Antibody Fv design against a Transducin/WD40 repeat-like superfamily protein from Mesangiospermae

Target sequence: MTDSSMVIDFGELPFDVDFHPTSPLVAAGIITGDLLLCPYATDSQPQRVLEVHAHDESCRTLRFINDGHAIVTGSPDCSILSTDVETRSAIARLENAHG

Starting heavy and light chains, each numbered sequentially: VH: QVQLQQSGADLVRPGASVKLSCTASGFWYNNDRIHWVKQRPEQGLEWIGRIDRFDSPTKYAPKFQDKATLTADTSSNTAYLQLSSLTSEDTAVYYCGRIHLSGSWGQGTTLTVSS VL: DIVMTQSQKLMSTSVGDRVSITCKASQIIDKLIAWYQQKPGQSPKPLIYLVSKRYTGVPDRFTGSGSGTDFTLTINNVQSDDLADYFCLQHKRSPLTFGAGTKLELK

Predicted complex (target, then binder):
């Protein structure tokens, strides 16, 4: 395999990105409030952008936590959300996080 | 793929209340929002509000703040729109839908308020 | 509230034509606009999001463009199946607001 690079197209410019610590998975936050989870296979078959509508306003920050089992996102709507990466279900939400 | 199935048409009298339902099939992730929209021929599409089945604060358009109540039942994957103190102005088709990258809409519920 | 204005209420066209439907927002909405198609007796069908991105299953002849406050849905090579009402939606600010719609009919 001689391809030394891969372009991951989120379909929009992300505000933040983070790479899963152990799996070929990258996360991006976009202007719609969505969190996008994009597998990136080294065999060049990046097929499924998985979406989580995390926030009503832009998804500005994100980080994988807990060895990549969860991801935490933040928004100008003053909320912070933690999401289970495997199930894509919300675990916890904090409102008024800027207070 | 999430599909939204809405309750059937309803005919009610002025002054009553009604509760319309929207049931998600497939994976309705607990933070996925369900939006409600009212449609009348002369007034077009009007956003009522949105809810999820986790704990995001429910949001309403100011016009509907005292008319509509949104609730959700996580055990049945169903969102509800309750309309109170019905008048002829509430005669419309009501849609539930998702507004995001992979959005989908229910088939609509026709509500007729008649004396 | 952000007002979405579709100045053309009715447009007459012929099969094979190119049609452009416009939508103007009363304030800047960035890219947070979507387009919907609605046929009589049916729910709105999503066409375009983020100005120009097609939802899955939407034919290539539907394209979206614009920026800031001025947005356009273009239908190339109009088919009889494209005869419908078309609405824009802004989702930058609550309350979410729709344009009044543009009806596309056959000459």
């Amino acid at each position: 395999m001689t391809d030394s690079s891969m372009v991951i197209d989120f379909g929009e410019l992300p505000f933040d990105v983070d790479f899963h610590p152990t799996s070929p998975l990258v996360a991006a936050g976009i202007i719609t409030g969505d969190l996008l989870l994009c597998p990136y296979a080294t065999d060049s078959q990046p097929q499924r952008v998985l979406e989580v509508h995390a926030h009503d306003e832009s998804c500005r920050t994100l980080r994988f936590i807990n060895d990549g089992h969860a991801i935490v996102t933040g928004s100008p709507d003053c909320s912070i959300l933690s999401t289970d990466v495997e199930t894509r279900s919300a675990i916890a939400r904090l409102e008024n996080a800027h207070g | 793929q999430v599909q939204l199935q809405q309750s059937g048409a309803d005919l009610v009298r002025p002054g009553a209340s009604v509760k319309l339902s929207c049931t998600a099939s497939g994976f309705w992730y607990n933070n996925d929002r369900i939006h409600w929209v009212k449609q009348r021929p002369e007034q077009g599409l009007e956003w009522i509000g949105r809810i999820d089945r986790f704990d995001s604060p429910t949001k309403y358009a100011p016009k509907f703040q005292d008319k509509a109540t949104l609730t959700a039942d996580t055990s049945s994957n169903t969102a509800y729109l309750q309309l109170s103190s019905l008048t002829s102005e509430d005669t419309a088709v009501y849609y539930c839908g998702r507004i995001h990258l992979s959005g989908s809409w229910g088939q609509g519920t026709t509500l007729t308020v008649s004396s | 509230d952000i007002v979405m204005t579709q100045s053309q209420k009715l447009m007459s066209t012929s099969v094979g034509d190119r049609v452009s439907i416009t939508c103007k927002a009363s304030q800047i909405i960035d890219k947070l606009i979507a387009w919907y198609q609605q046929k009589p007796g049916q729910s709105p069908k999503p066409l375009i999001y983020l100005v120009s991105k097609r939802y899955t299953g939407v034919p290539d002849r539907f394209t979206g463009s614009g920026s800031g406050t001025d947005f356009t849905l273009t239908i190339n090579n109009v088919q009889s199946d494209d005869l419908a009402d078309y609405f824009c939606l802004q989702h930058k600010r609550s309350p979410l607001t729709f344009g009044a719609g543009t009806k596309l009919e056959l000459k």

All structures and binding outcomes here were computed, not measured.

1. Heavy F54W + S56G with light L50M + H91I was a large predicted loss for binding against the starting design, the first parent. Heavy F54 had rested on target strand residues A90, I91 and A92, heavy S56 had hydrogen-bonded to target R93, and light L50 had covered target E12 and T32. Light H91 had only grazed target T32. No reliable pose emerged, leaving the cause unresolved.

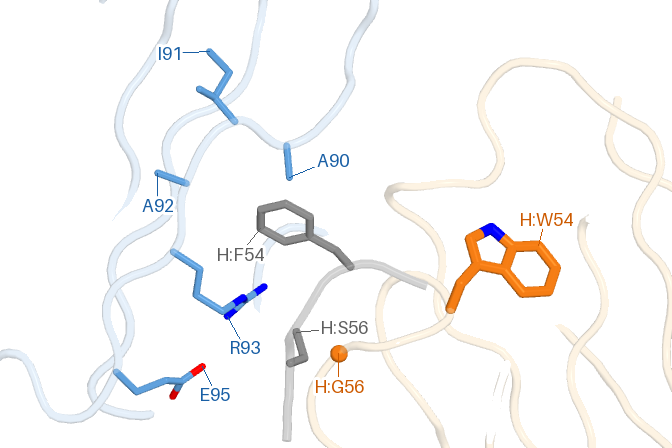
Heavy F54W + S56G laid onto the parent's pose near target A90–R93 and E95, with old side chains gray, new ones orange and target residues blue. Throughout, dashed lines are the polar contacts of just the one model drawn; the discussion ignores those that don't recur across predictions.

2. The complex between the target and the heavy H100K + light S94Y variant was predicted to be about as tight as the parent's. In CDR-H3, lysine traded histidine's packing on target H53 for hydrogen bonds to the backbone of target T32 and D56. The CDR-L3 tyrosine reached target D56, but heavy K59 lost its salt bridge there, perhaps cancelling the benefit. The parent stayed.

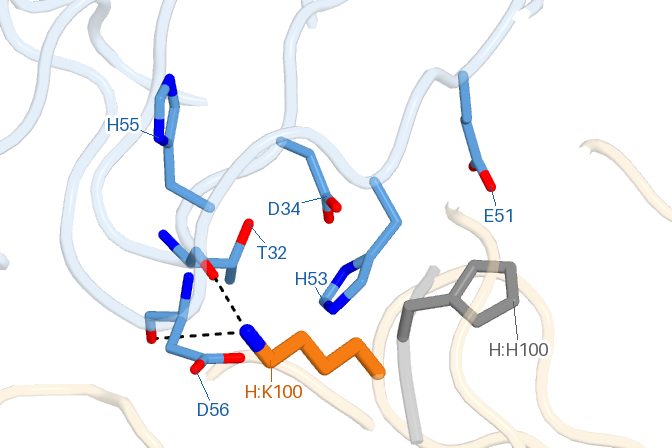
Heavy H100K near target T32, D34, E51, H53, H55 and D56.

3. As for light R93K, the binder was predicted to bind about as well as before. Neither side chain at this CDR-L3 position made lasting contact with the target, and the charge was unchanged. The replacement was not kept.

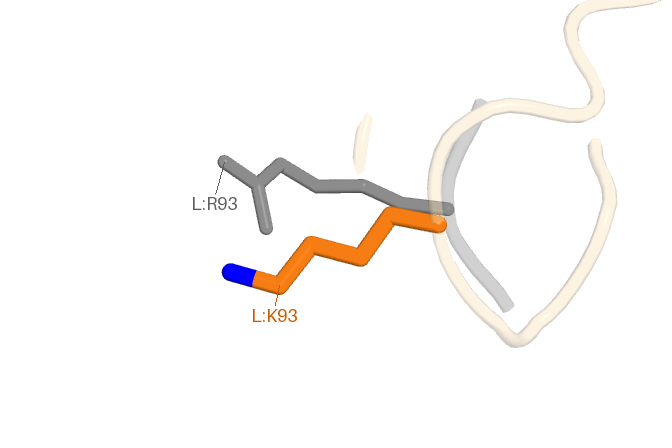
Light R93K, with no target residue close enough to draw.

4. The predicted effect of heavy W28N + D52F + R53P with light K31R on binding was positive. Heavy positions 28 and 52 had been out of contact; now N28 hydrogen-bonded to target S89, and F52 lay against target L81 and R93. Heavy P53 stayed out of contact, light R31 preserved the salt bridge to target E12, and heavy Y29 let go of target R88. Broader coverage of the target's strands may have helped, though no replacement was isolated. This candidate became the parent.

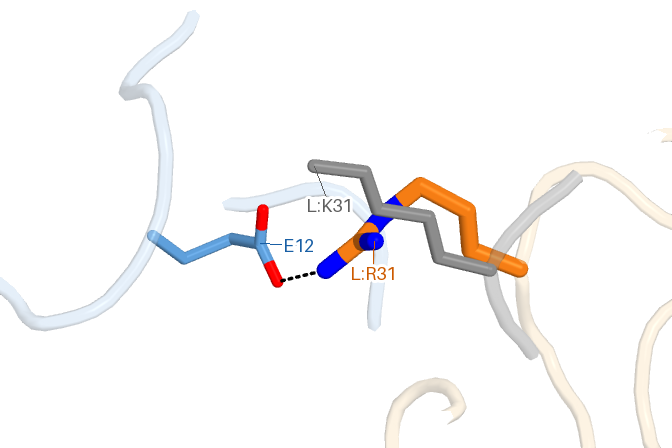
Light K31R beside target E12.

5. Heavy H100K + light S94Y, applied to this new parent, rendered the binder more potent in the prediction. Heavy K100 left target H53 to hydrogen-bond with the backbone of target T32, H55 and D56, as suits a long amine donor among loop carbonyls. Light Y94 again supplied packing and a hydrogen bond at target D56. This time no salt bridge was lost, which may explain the difference from candidate 2. Both replacements were carried forward.

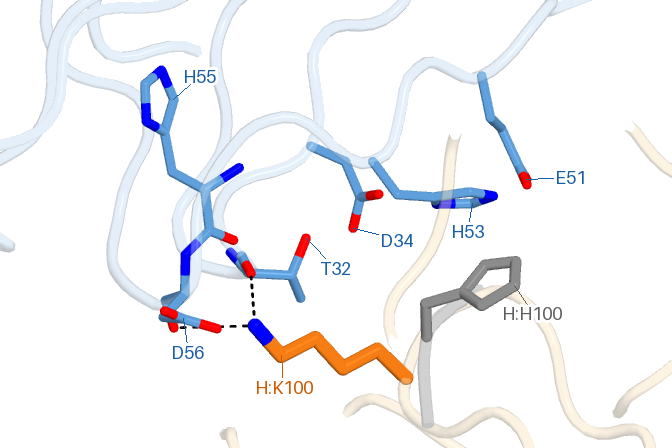
Heavy H100K among target T32, D34, E51, H53, H55 and D56.

6. Heavy R33Y amounted to a large loss in predicted binding and was dropped. This CDR-H1 arginine had hydrogen-bonded to the backbone of target H53 and A54 while forming a salt bridge with target D56. Tyrosine lay against target H55 and D56 and bonded to the latter's backbone, but apparently could not replace a charged group with several donors.

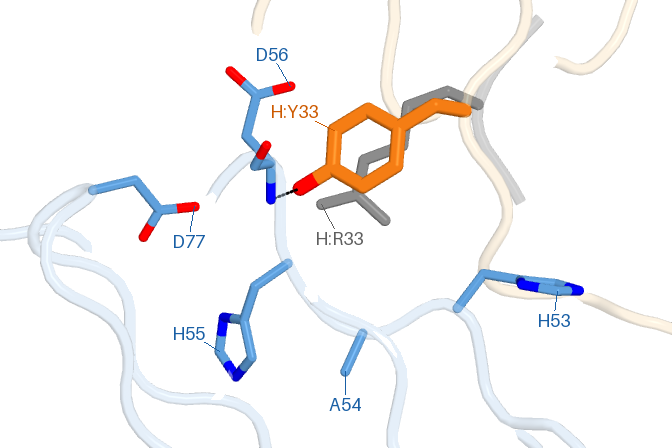
Heavy R33Y near target H53–D56 and D77.

7. With heavy F54I + P57Q + L101G and light R31H, the modelled complex was far weaker than the parent's. Heavy F54 and P57 had together covered target A90–R93, heavy L101 had rested on target D34 and E51, and light R31 had paired with target E12. Less packing and a lost charge were plausible causes, but there was no dependable pose to check. The parent stayed.

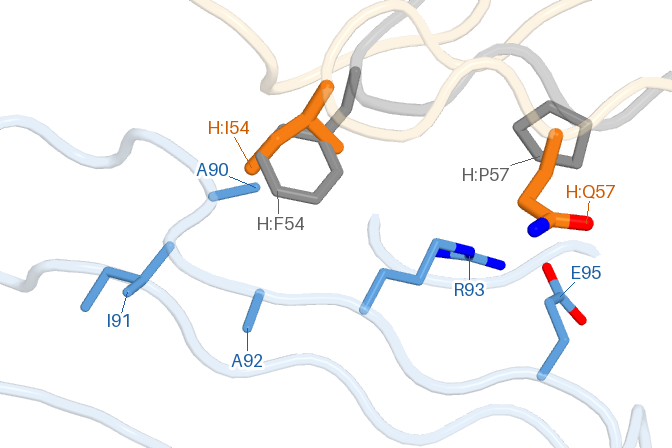
Heavy F54I + P57Q near target A90–R93 and E95.

8. As for heavy N31K + F52W + L101K + S102Y, predicted binding ended up far worse. Heavy K31 bonded to the backbone of target T87 instead of R88, and W52 spread beyond target R93 to L81 and A90. Heavy K101 formed a salt bridge with target E51 but left D34, while Y102 moved its hydrogen bond from target H53 to E51. Heavy R33 and F54 both lost packing, suggesting that the bulkier residues disturbed their neighbors. Nothing was kept.

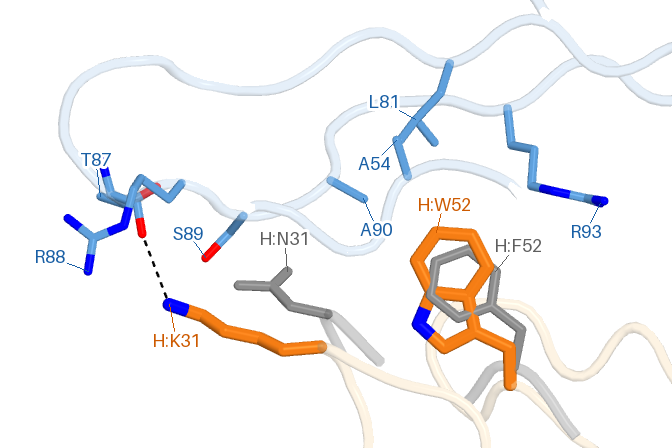
Heavy N31K + F52W near target A54, L81, T87–A90 and R93.

9. The computed effect of heavy N31H + R98H with light R31N + L50K on binding was strongly negative. Heavy N31 had bonded to the backbone of target R88, and heavy R98 had only brushed target H53. Light R31 and L50 had held the target's E12 loop through charge and packing. The candidate could not be placed reliably, so the cause stayed open and the parent remained.

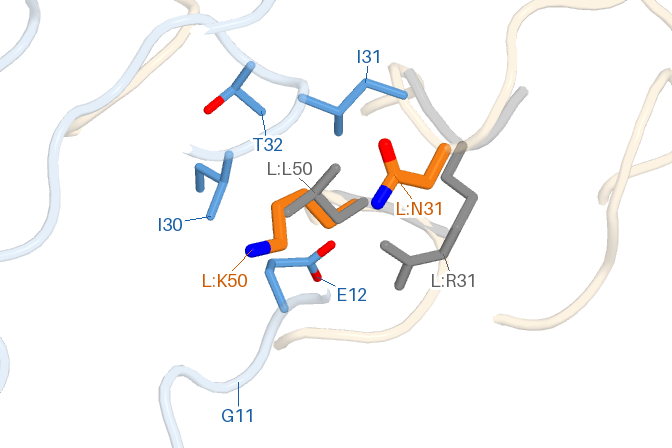
Light L50K + R31N laid onto the parent's pose near target G11, E12 and I30–T32.

10. Heavy R33G + F52I + D55G with light Y94H left the binder far less potent in the model. The glycines erased two salt bridges, from heavy R33 to target D56 and from heavy D55 to target R93. Heavy I52 scarcely reached target R93, and light H94 touched target D56 without tyrosine's hydrogen bond. A new bridge from heavy K100 to target D34 apparently could not compensate, and the candidate was dropped.

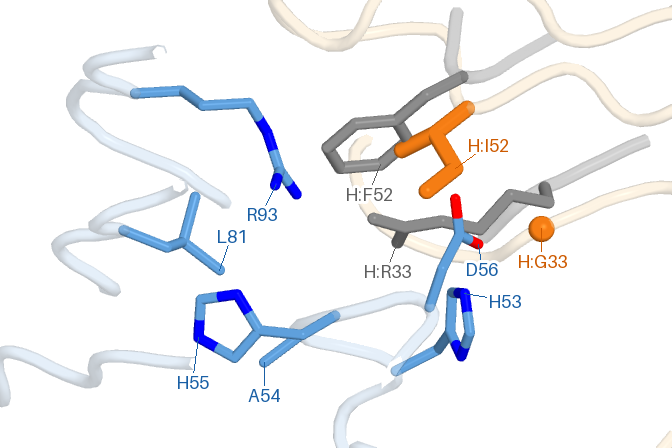
Heavy R33G + F52I near target H53–D56, L81 and R93.

11. Heavy R98G + S102T with light L32Y + L50S was a major setback for predicted binding. The two light leucines had covered target E12, I31 and T32, while heavy S102 had hydrogen-bonded to target H53 and heavy R98 had grazed it. Enlarging one leucine and shrinking the other may have spoiled the fit, but no trustworthy pose was obtained. The parent stayed.

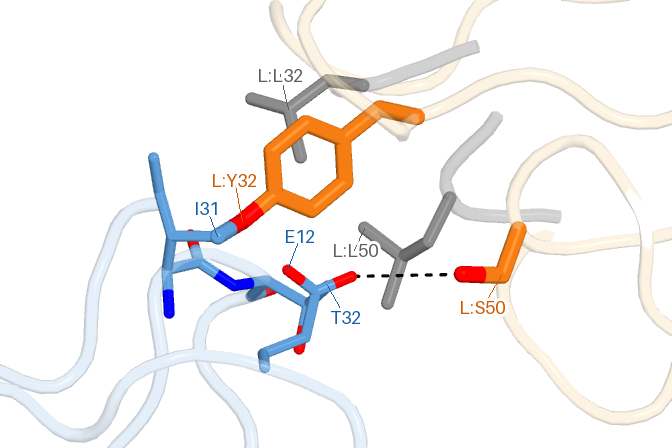
Light L32Y + L50S near target E12, I31 and T32.

12. The heavy K100H + light R93K variant was predicted to bind less tightly than the parent, which was retained. Histidine returned to target H53 and gave up lysine's bonds to the target's loop backbone. Light position 93 remained out of contact and its replacement had been neutral in candidate 3, so losing heavy K100 was the likely cause.

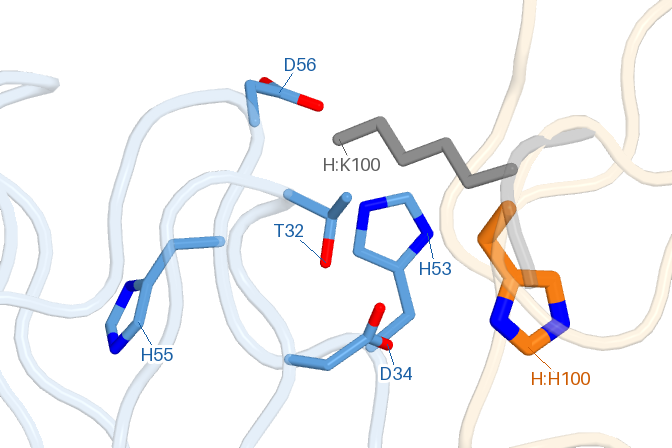
Heavy K100H near target T32, D34, H53, H55 and D56.

13. As for light H91E, the binder was predicted to bind better. Histidine had only skimmed target T32, glutamate made no lasting target contact, and heavy K100 lost its bond to the backbone of target H55. These contacts did not explain the gain; an acid in CDR-L3 might have steadied the binder's own basic side chains. This candidate became the parent.

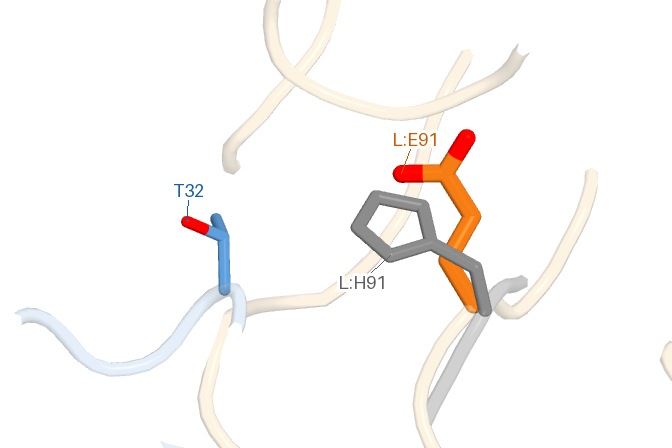
Light H91E near target T32.

14. The predicted effect of heavy R33W on binding was negative. Tryptophan kept a hydrogen bond to the backbone of target H53 and lay against H55 and D56, but lost the A54 bond and the D56 salt bridge. As with tyrosine, packing seemed a poor substitute for arginine's charge and donors, even though it removed a like-charge approach to target R93. Heavy R33 stayed.

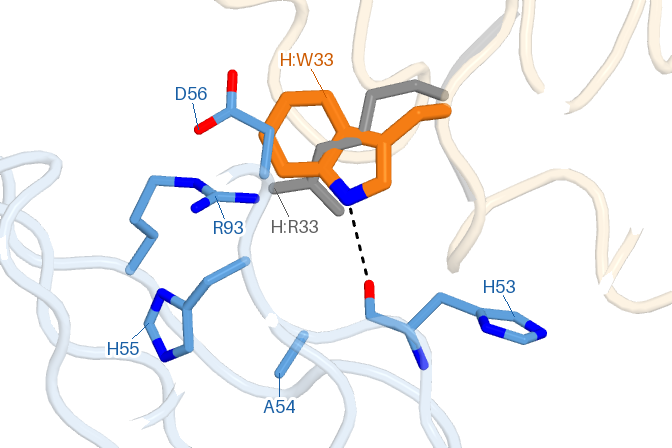
Heavy R33W near target H53–D56 and R93.

15. Heavy D32M + F52W rendered the binder much less potent in the prediction. Methionine lost the aspartate's contact with target H53, while tryptophan added target L81 to its packing on R93. Heavy R33 shifted off target H55, as in candidate 8, which also carried heavy W52. The larger ring may have displaced it, but was never tested alone. Neither replacement was kept.

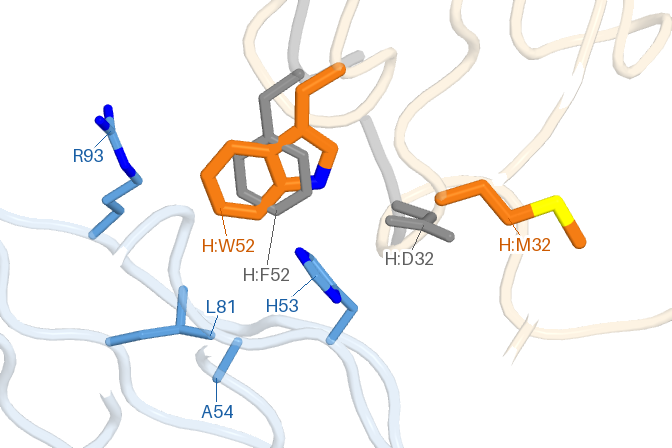
Heavy F52W + D32M near target H53, A54, L81 and R93.

16. Heavy P57L + light L50N came out as a large predicted loss for binding. Heavy L57 only brushed target R93, where proline had sat closely, and heavy F54 also slipped off that residue. In CDR-L2, asparagine exchanged packing on target E12 and T32 for a hydrogen bond to E12. Lost nonpolar contact at either site could have been responsible. The parent stayed.

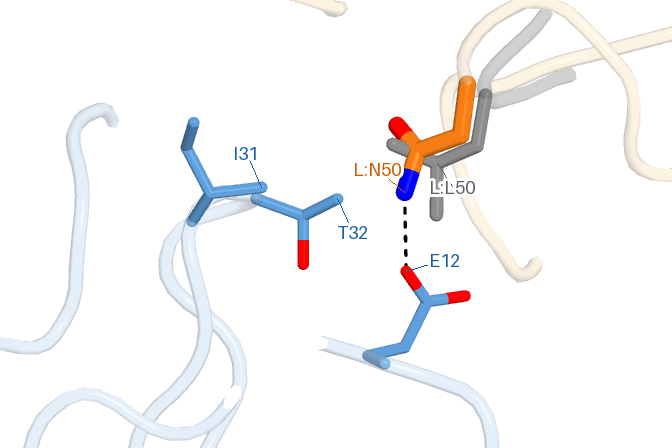
Light L50N near target E12, I31 and T32.

17. The complex with heavy R50H + P57R was predicted to be weaker than the parent's. Heavy H50 lost the salt bridge to target D56, and light Y94 lost its hydrogen bond there. Heavy R57 gained a bridge to target E95 but brought positive charge close to target R93. The loosened hold on target D56 probably outweighed the new pairing, and both replacements were dropped.

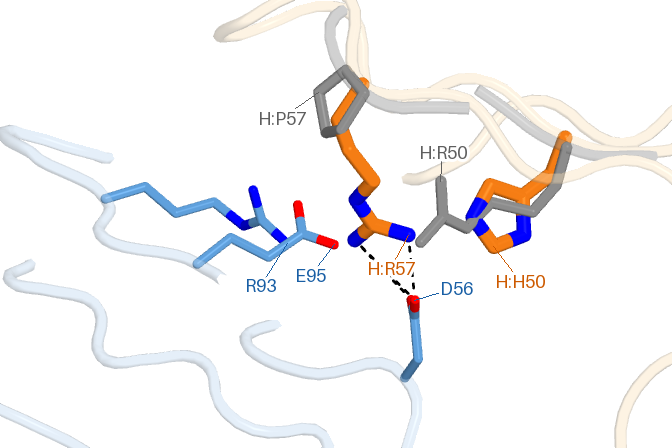
Heavy P57R + R50H near target D56, R93 and E95.

Candidate 13 was the best overall, with a confidently modelled interface and predicted binding far better than the start. It carried heavy W28N + D52F + R53P + H100K and light K31R + H91E + S94Y.

Final sequences: VH: QVQLQQSGADLVRPGASVKLSCTASGFNYNNDRIHWVKQRPEQGLEWIGRIFPFDSPTKYAPKFQDKATLTADTSSNTAYLQLSSLTSEDTAVYYCGRIKLSGSWGQGTTLTVSS VL: DIVMTQSQKLMSTSVGDRVSITCKASQIIDRLIAWYQQKPGQSPKPLIYLVSKRYTGVPDRFTGSGSGTDFTLTINNVQSDDLADYFCLQEKRYPLTFGAGTKLELK

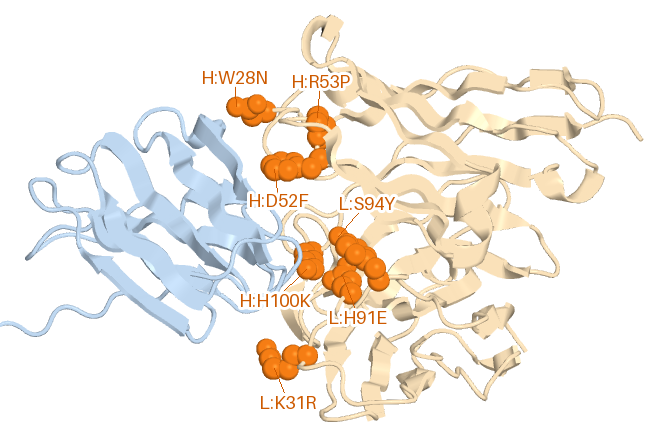
The final complex, with the target pale blue, the binder pale orange and side chains that differ from the start as orange spheres.

The predictions favored positive charge and hydrogen-bond donors around target H53–D56. Heavy R33 and K100 had the clearest support, joined at target D56 by heavy R50 and light Y94. Along target R88–R93, they favored small polar residues at heavy 28 and 31, phenylalanines at heavy 52 and 54, proline at heavy 57 and aspartate at heavy 55. Target E12, I31 and T32 were matched by basic light R31 and K53 and by light leucines 32 and 50, with heavy L101 covering the neighboring strands. These preferences rested on contacts and combined replacements, whereas light E91 helped by itself for reasons that remained unclear.

The models argued against aromatics at heavy 33 and histidine at heavy 100. Less directly, they disfavored tryptophan at heavy 52, stripping charge from the partners of target D56, and trading leucine or proline packing for new polar contacts.